This site asked a binder to satisfy very different kinds of chemistry side by side: a strand edge with backbone groups to pair, a patch of methionine and tyrosine to cover, and loops bearing flexible, charged arginines. The target was an HTH araC/xylS-type domain-containing protein from Alphaproteobacteria. All structures and binding outcomes here were computed, and none was measured.

Target sequence: MVAYNFQAQFAPDVESGRKRQTIRRDGKRRHARPGEAVQLYTGMRTKGCRQLGTGICTTSTYCAIREDGITLGNHPKVNIAEFARADGFRDFDHMKQWFRETHGLPFTGRLIAWEPQSS

Starting minibinder: QRQARLSAEMERMWQQFMAMYMQLVAENPEFFLGENFEDIDFVFNSPNPEDFYAELMAKMAELKAMVAKKKKKKKQ

Structure prediction before any mutation:
Amino acid sequence: MVAYNFQAQFAPDVESGRKRQTIRRDGKRRHARPGEAVQLYTGMRTKGCRQLGTGICTTSTYCAIREDGITLGNHPKVNIAEFARADGFRDFDHMKQWFRETHGLPFTGRLIAWEPQSS
Amino acid sequence: QRQARLSAEMERMWQQFMAMYMQLVAENPEFFLGENFEDIDFVFNSPNPEDFYAELMAKMAELKAMVAKKKKKKKQ
Repeated sequence: MVAYNFQAQFAPDVESGRKRQTIRRDGKRRHARPGEAVQLYTGMRTKGCRQLGTGICTTSTYCAIREDGITLGNHPKVNIAEFARADGFRDFDHMKQWFRETHGLPFTGRLIAWEPQSS
Repeated sequence: QRQARLSAEMERMWQQFMAMYMQLVAENPEFFLGENFEDIDFVFNSPNPEDFYAELMAKMAELKAMVAKKKKKKKQ
């Protein structure tokens, strides 16, 4: 079981089920694996902490964000505009700028996706 | 690896843990605003309620110890 925190700007899309994925940095601790429960939160560092929903992980794979595009695992083609929108951005330019400012580019990490669960 | 939807009992334990965590945050806002939180992951591996509860309580003890250590330094 893995819990993920989301910034306020993404919380409505996660709560509605429009955003069913997140891109996270590789680190010491593992990410969710396919079939694993995920718990979704916003404001975990604050009094505003609340649950956005739950899901079952469907995808956990390598992800890189570059100035020139996106790599997902071994996939030879990525529709970068659709991918950016699925992650909660208007388009790839918006996504790229957000990642550049937040983490720096190139960014490498993991795409985690889930199927939302009804309460 | 088996797919693991939380059982009803494990879901209740998780909600109890999160209530304790939120209280800890409310009592210690300066600790959780710092860079320390970026290293706090909620990753749990136990497939049964007894072991899951033990993991949750160990994580809570870890968080409380981290907060207590920072408060000790702040008093110096």

At the start, binder F42 and F44 paired with the backbone of target A3 and M1. Along the binder's first helix, W14, M18 and Y21 covered the patch around target Y41 and M44. Each design below was made from, and compared with, the best one so far, called the parent.

## Design 1: D41Q+V43T

Binder loop residue D41 lay against target R29 and hydrogen-bonded to it through the backbone, while strand residue V43 touched target V2 and R30. Predicted affinity was higher, and this became the parent. Q41 kept the backbone bond, reached target V2 and Y4, and hydrogen-bonded to H31 and the R30 backbone. T43 also bonded to that backbone. Neutral polar groups probably suited this loop's exposed peptide groups, though neither swap was tested alone.

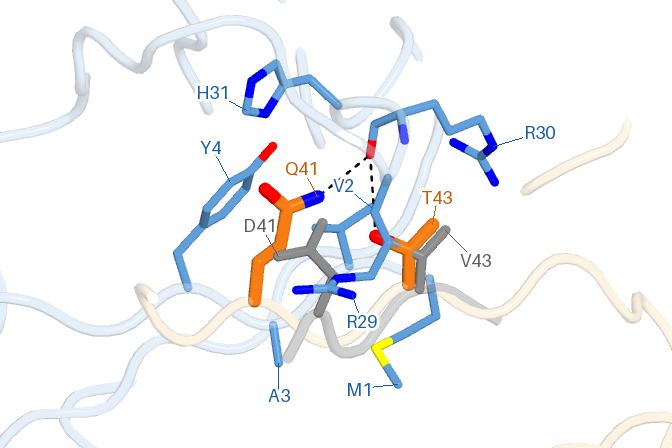
D41Q+V43T near target V2, Y4 and R29 to H31, with old side chains gray, new ones orange and target residues blue. Here and below, any dashes link polar atoms that lie close in one sampled model; the discussion ignores those that don't recur across predictions.

## Design 2: R5N+T43D

Binder R5, in the N-terminal loop, grazed target A37, I56 and Q117, and T43 bonded to the target's R30 backbone. The pair was predicted to destabilize the complex severely. N5 remained peripheral, D43 lost the hydrogen bond, and binder Q41 left target V2. Aspartate cannot replace a hydroxyl donor, which may have mattered more than its attraction to nearby arginines.

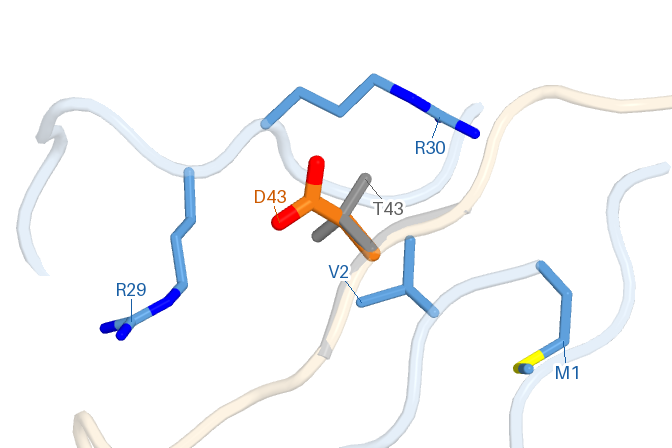
T43D beside target V2, R29 and R30.

## Design 3: F32Y+T43V

Binder loop residue F32 held target R45 through packing and a backbone hydrogen bond, while T43 engaged V2, R29 and R30. By the model, this design was less likely to bind. Y32 only brushed R45, and valine had no hydroxyl to offer the R30 backbone. Either loss could have been responsible.

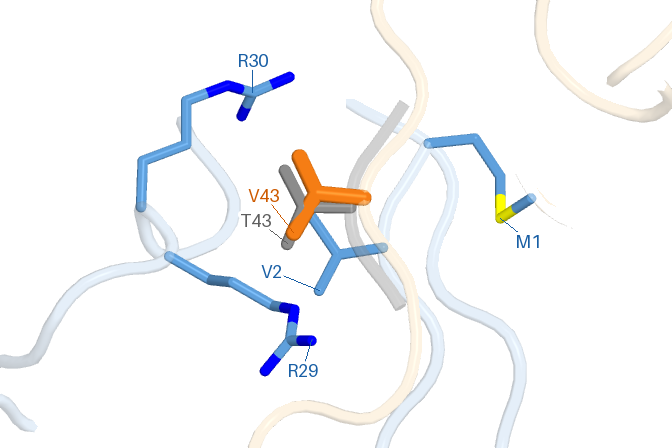
T43V with target V2, R29 and R30.

## Design 4: N45D+K75A

Just past the binder's strand, N45 hydrogen-bonded to target R30. K75, in the second helix, had no lasting target contact. Predicted affinity was essentially unchanged, and the parent stayed. D45 formed a salt bridge with R30 but also sat near target E36, so attraction and repulsion may have cancelled.

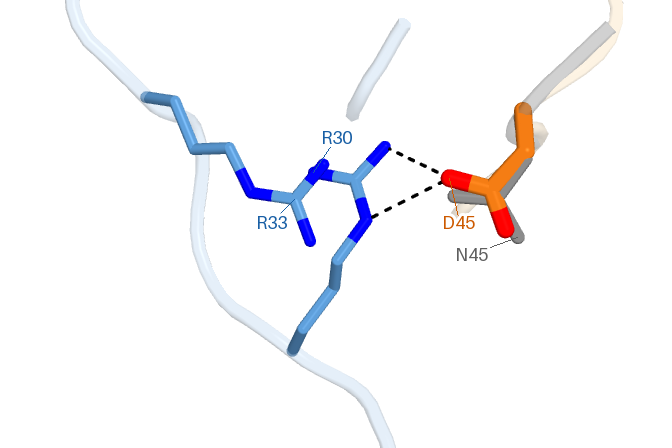
N45D near target R30 and R33.

## Design 5: M18F+N45Y

Binder M18 rested on target Y41, and N45 bonded to target R30. Predicted affinity was much lower. F18 touched target Y41, M44 and C49, but binder Q15 lost its hydrogen bond to target Q51, and Y45 merely leaned on R30. The rigid rings may have added contact at the expense of polar geometry.

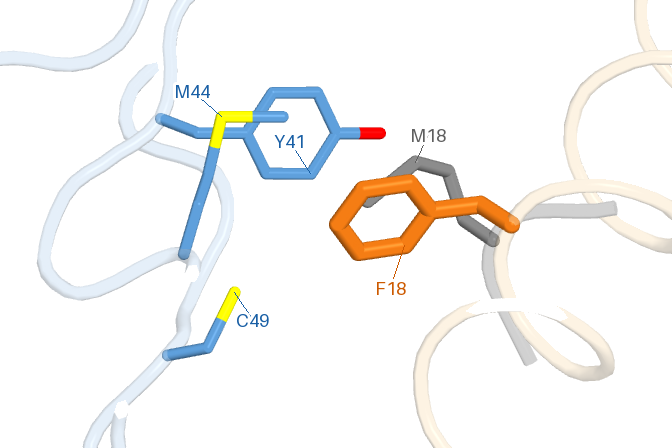
M18F among target Y41, M44 and C49.

## Design 6: E11D+L33K

E11, in the binder's first helix, skimmed target Q39, and loop residue L33 made a backbone hydrogen bond to target R45. The model found binding about equally likely, and neither swap was kept. D11 had no persistent contact and K33 hardly reached R45, suggesting that the original contacts contributed little.

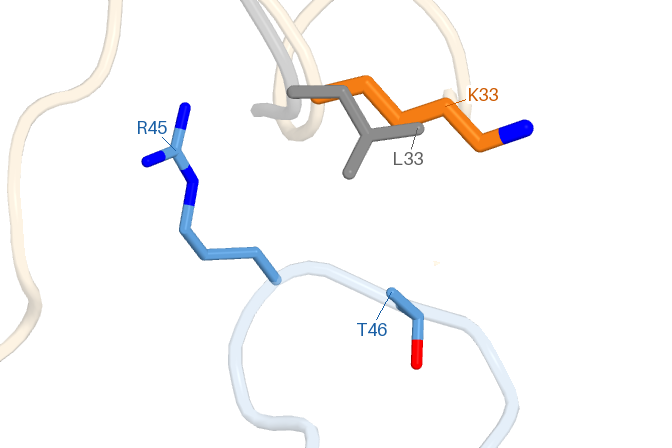
L33K beside target R45 and T46.

## Design 7: A4E+R5Y

Binder loop residues A4 and R5 lay loosely near target A37 and I56, with A4 also near G35 and R5 near Q117. Predicted stability stayed about level, so the parent was retained. Y5 settled against I56 and Q117, while E4 made only glancing contacts. Extra packing at this rim apparently offered little, unless the glutamate offset it.

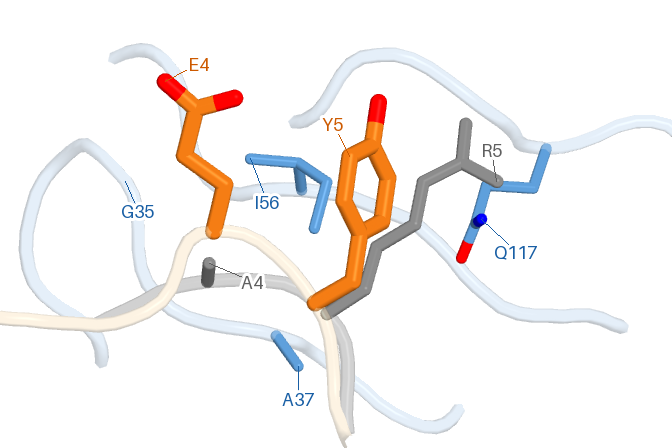
A4E+R5Y near target G35, A37, I56 and Q117.

## Design 8: R5I+L33F

Binder R5 brushed that same rim, and the L33 backbone bonded to target R45. These swaps were predicted to destabilize the complex. I5 only grazed target I56, and F33 lost the bond, although binder F37 gained packing against R45. That bond had also vanished with L33K at no evident cost, so the contacts did not explain the drop.

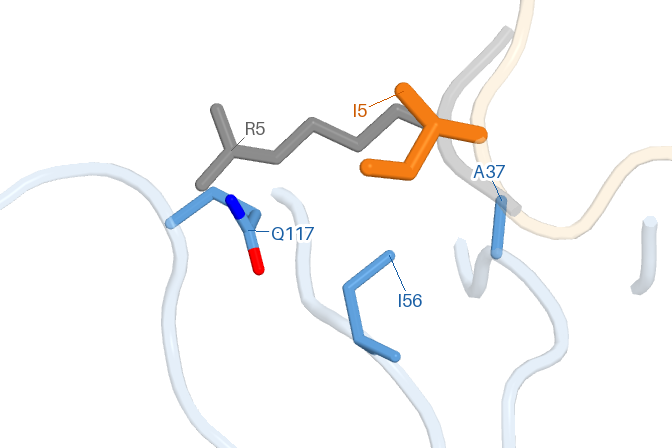
R5I facing target A37, I56 and Q117.

## Design 9: I40E+Q41E

Binder loop residue I40 nestled against target N5, M44 and R45, while Q41 hydrogen-bonded to R29, R30 and H31. Predicted affinity came out lower. Both glutamates made only faint contact, and binder F32 lost its bond to R45, although binder E38 gained a salt bridge with target R24. The cost of removing water from adjacent carboxylates probably discouraged close packing.

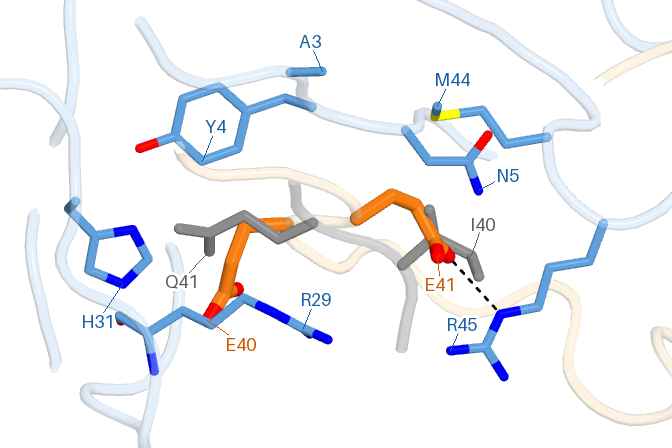
I40E+Q41E among target Y4, N5, R29, H31, M44 and R45.

## Design 10: A4R+F37E

Binder A4 sat lightly by target G35, A37 and I56, and loop residue F37 made a backbone hydrogen bond to target R45. The pair was predicted to stabilize the complex, and both swaps were carried forward. R4 paired backbone to backbone with G35 and A37, the E37 backbone bonded to target N5, and binder E38 formed a salt bridge with target R24. Since the swapped residues bonded through their main chains, the benefit may have come from repositioned loops.

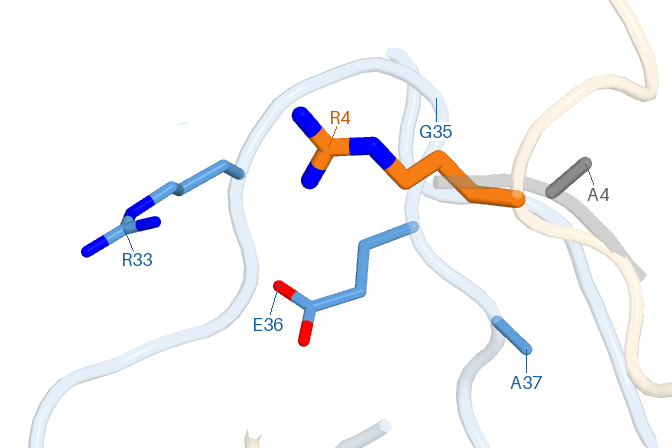
A4R alongside target R33, G35, E36 and A37.

## Design 11: R5E+N45E

In the new parent, binder R5 lay against target Q117, and N45 still bonded to target R30. This design was far less likely to bind, by the model. E45 made a salt bridge with R30, but E5 disengaged, binder L6 lost target M1 and A37, and binder E38 lost its packing against R24. A loosened N-terminal loop plausibly outweighed the new charge pair.

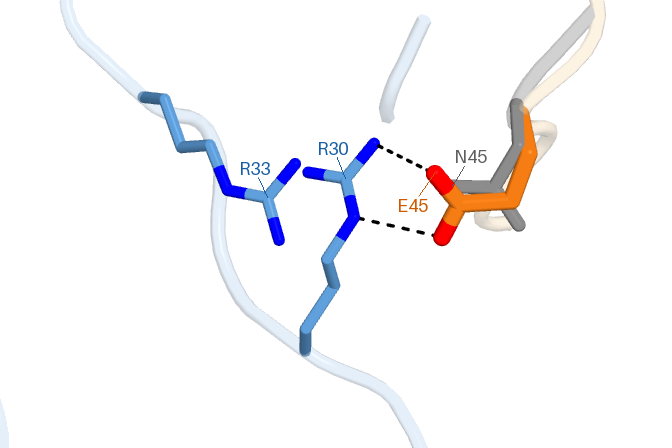
N45E near target R30 and R33.

## Design 12: M13L+E38D

Binder helix residue M13 had no regular target partner, whereas loop residue E38 lay along target R24 and paired with its charge. Predicted affinity was lower. L13 stayed out of contact, and D38 made only a backbone hydrogen bond to R24. Aspartate was probably too short to keep the salt bridge, though an effect of M13L within the binder could not be excluded.

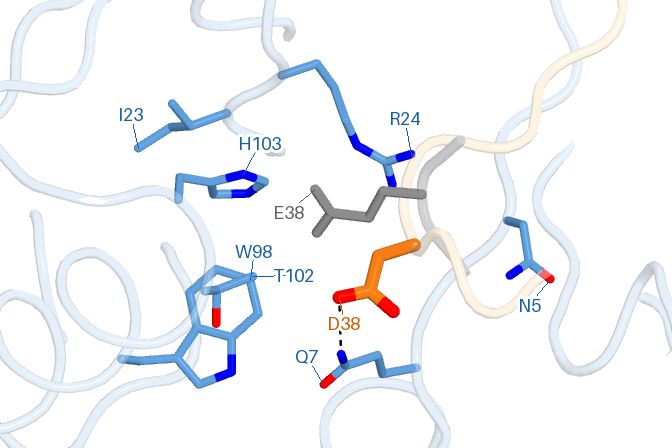
E38D with target N5, Q7, R24 and W98.

## Design 13: E38D+N45Y

Binder E38 and N45 made polar contacts with target R24 and R30, respectively. Replacing both was predicted to destabilize the complex greatly. D38 again traded the salt bridge for a backbone bond, this time also touching target W98, and Y45 again met R30 without hydrogen-bonding. The steeper fall than in design 12 suggested that tyrosine carried its own cost.

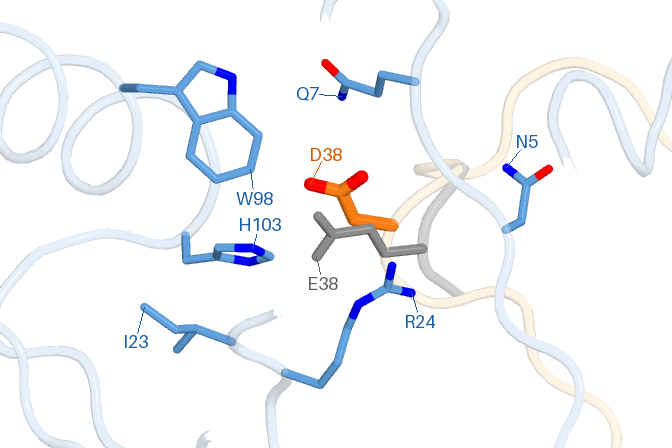
E38D amid target I23, R24, W98 and H103.

## Design 14: E37D+Q41V

The backbone of binder E37 bonded to target N5, while Q41 touched V2, Y4 and R29 and bonded to the R30 backbone. The model rated binding less likely. D37 kept its bond and added a salt bridge with target R45, but binder E38 lost its own with R24. V41 gave up V2 and the R30 bond, probably for lack of glutamine's reach and amide.

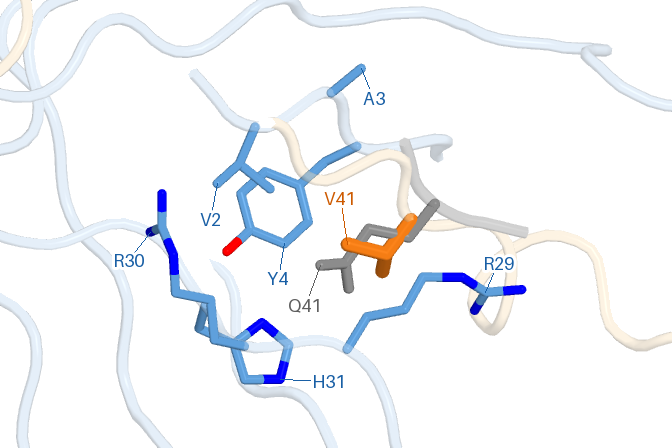
Q41V beside target V2, Y4, R29 and R30.

## Design 15: E37F+F42V

Binder E37 held target N5 through its backbone, and the F42 ring covered target A3 and M44. Predicted affinity was sharply lower. F37 lost N5 and scarcely met target R45, while V42 preserved strand pairing but lost the packing. Valine suits strands, but it was likely too small to fill this space.

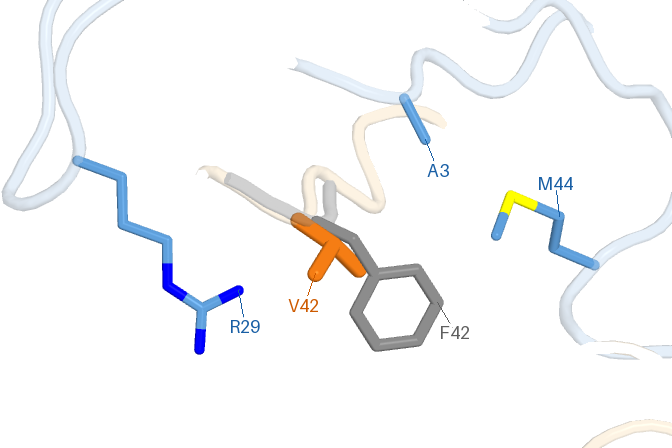
F42V near target A3, R29 and M44.

## Design 16: I40L+F44Y

Binder I40 contacted target N5, M44 and R45, and F44 both paired with and rested on target M1. By the model, this design was much less likely to bind. Those contacts all survived, and L40 and Y44 even added backbone bonds to target N5 and R30, respectively, so the contacts left the result unexplained. An awkward leucine fit or a poorly satisfied tyrosine hydroxyl was possible.

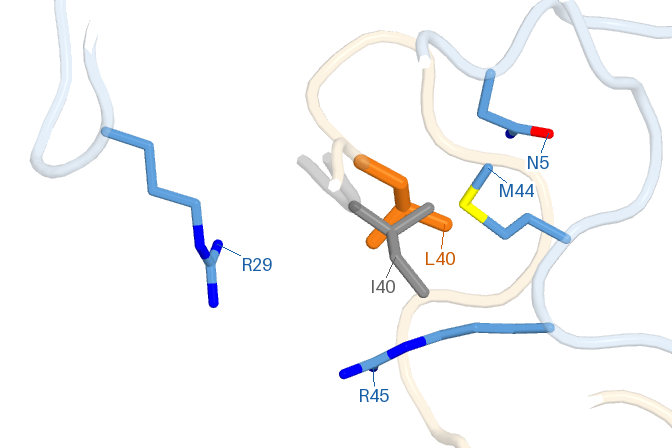
I40L among target N5, R29, M44 and R45.

## What the predictions favored

The best design was design 10, carrying A4R+F37E+D41Q+V43T. Its predicted affinity was higher than the starting binder's, and its interface was modelled with confidence.

Final sequence: QRQRRLSAEMERMWQQFMAMYMQLVAENPEFFLGENEEDIQFTFNSPNPEDFYAELMAKMAELKAMVAKKKKKKKQ

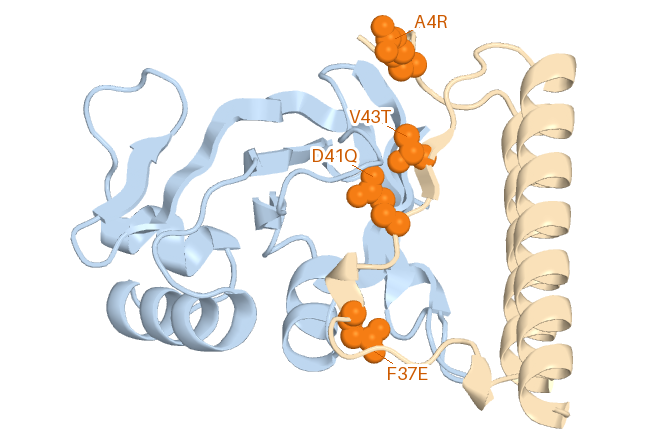
The final complex, with the target pale blue, the binder pale orange and side chains that differ from the start as orange spheres.

The modelled interface rested on strand pairing by binder F42 and F44, with L6, W14, M18, Y21 and I40 covering the surface around target M1, Y41 and M44, and F32 against target R45. L6, W14 and Y21 were never varied, so their importance was inferred from contacts alone.

Around that core, the predictions favored neutral hydrogen-bond donors at binder positions 41 and 43, a glutamate at 38 long enough to reach target R24, and a small polar residue at 45. They also favored R4 and E37 together in the binder's loops.

Because swaps came in pairs, individual blame remained tentative. Still, the predictions argued against acids at binder positions 40, 41 and 43, aromatic rings at 18 and 45, shorter side chains at 38 and 42, and tyrosine in place of F32 or F44. Despite the target's arginines, they favored negative charge only where existing packing and hydrogen bonds were largely preserved.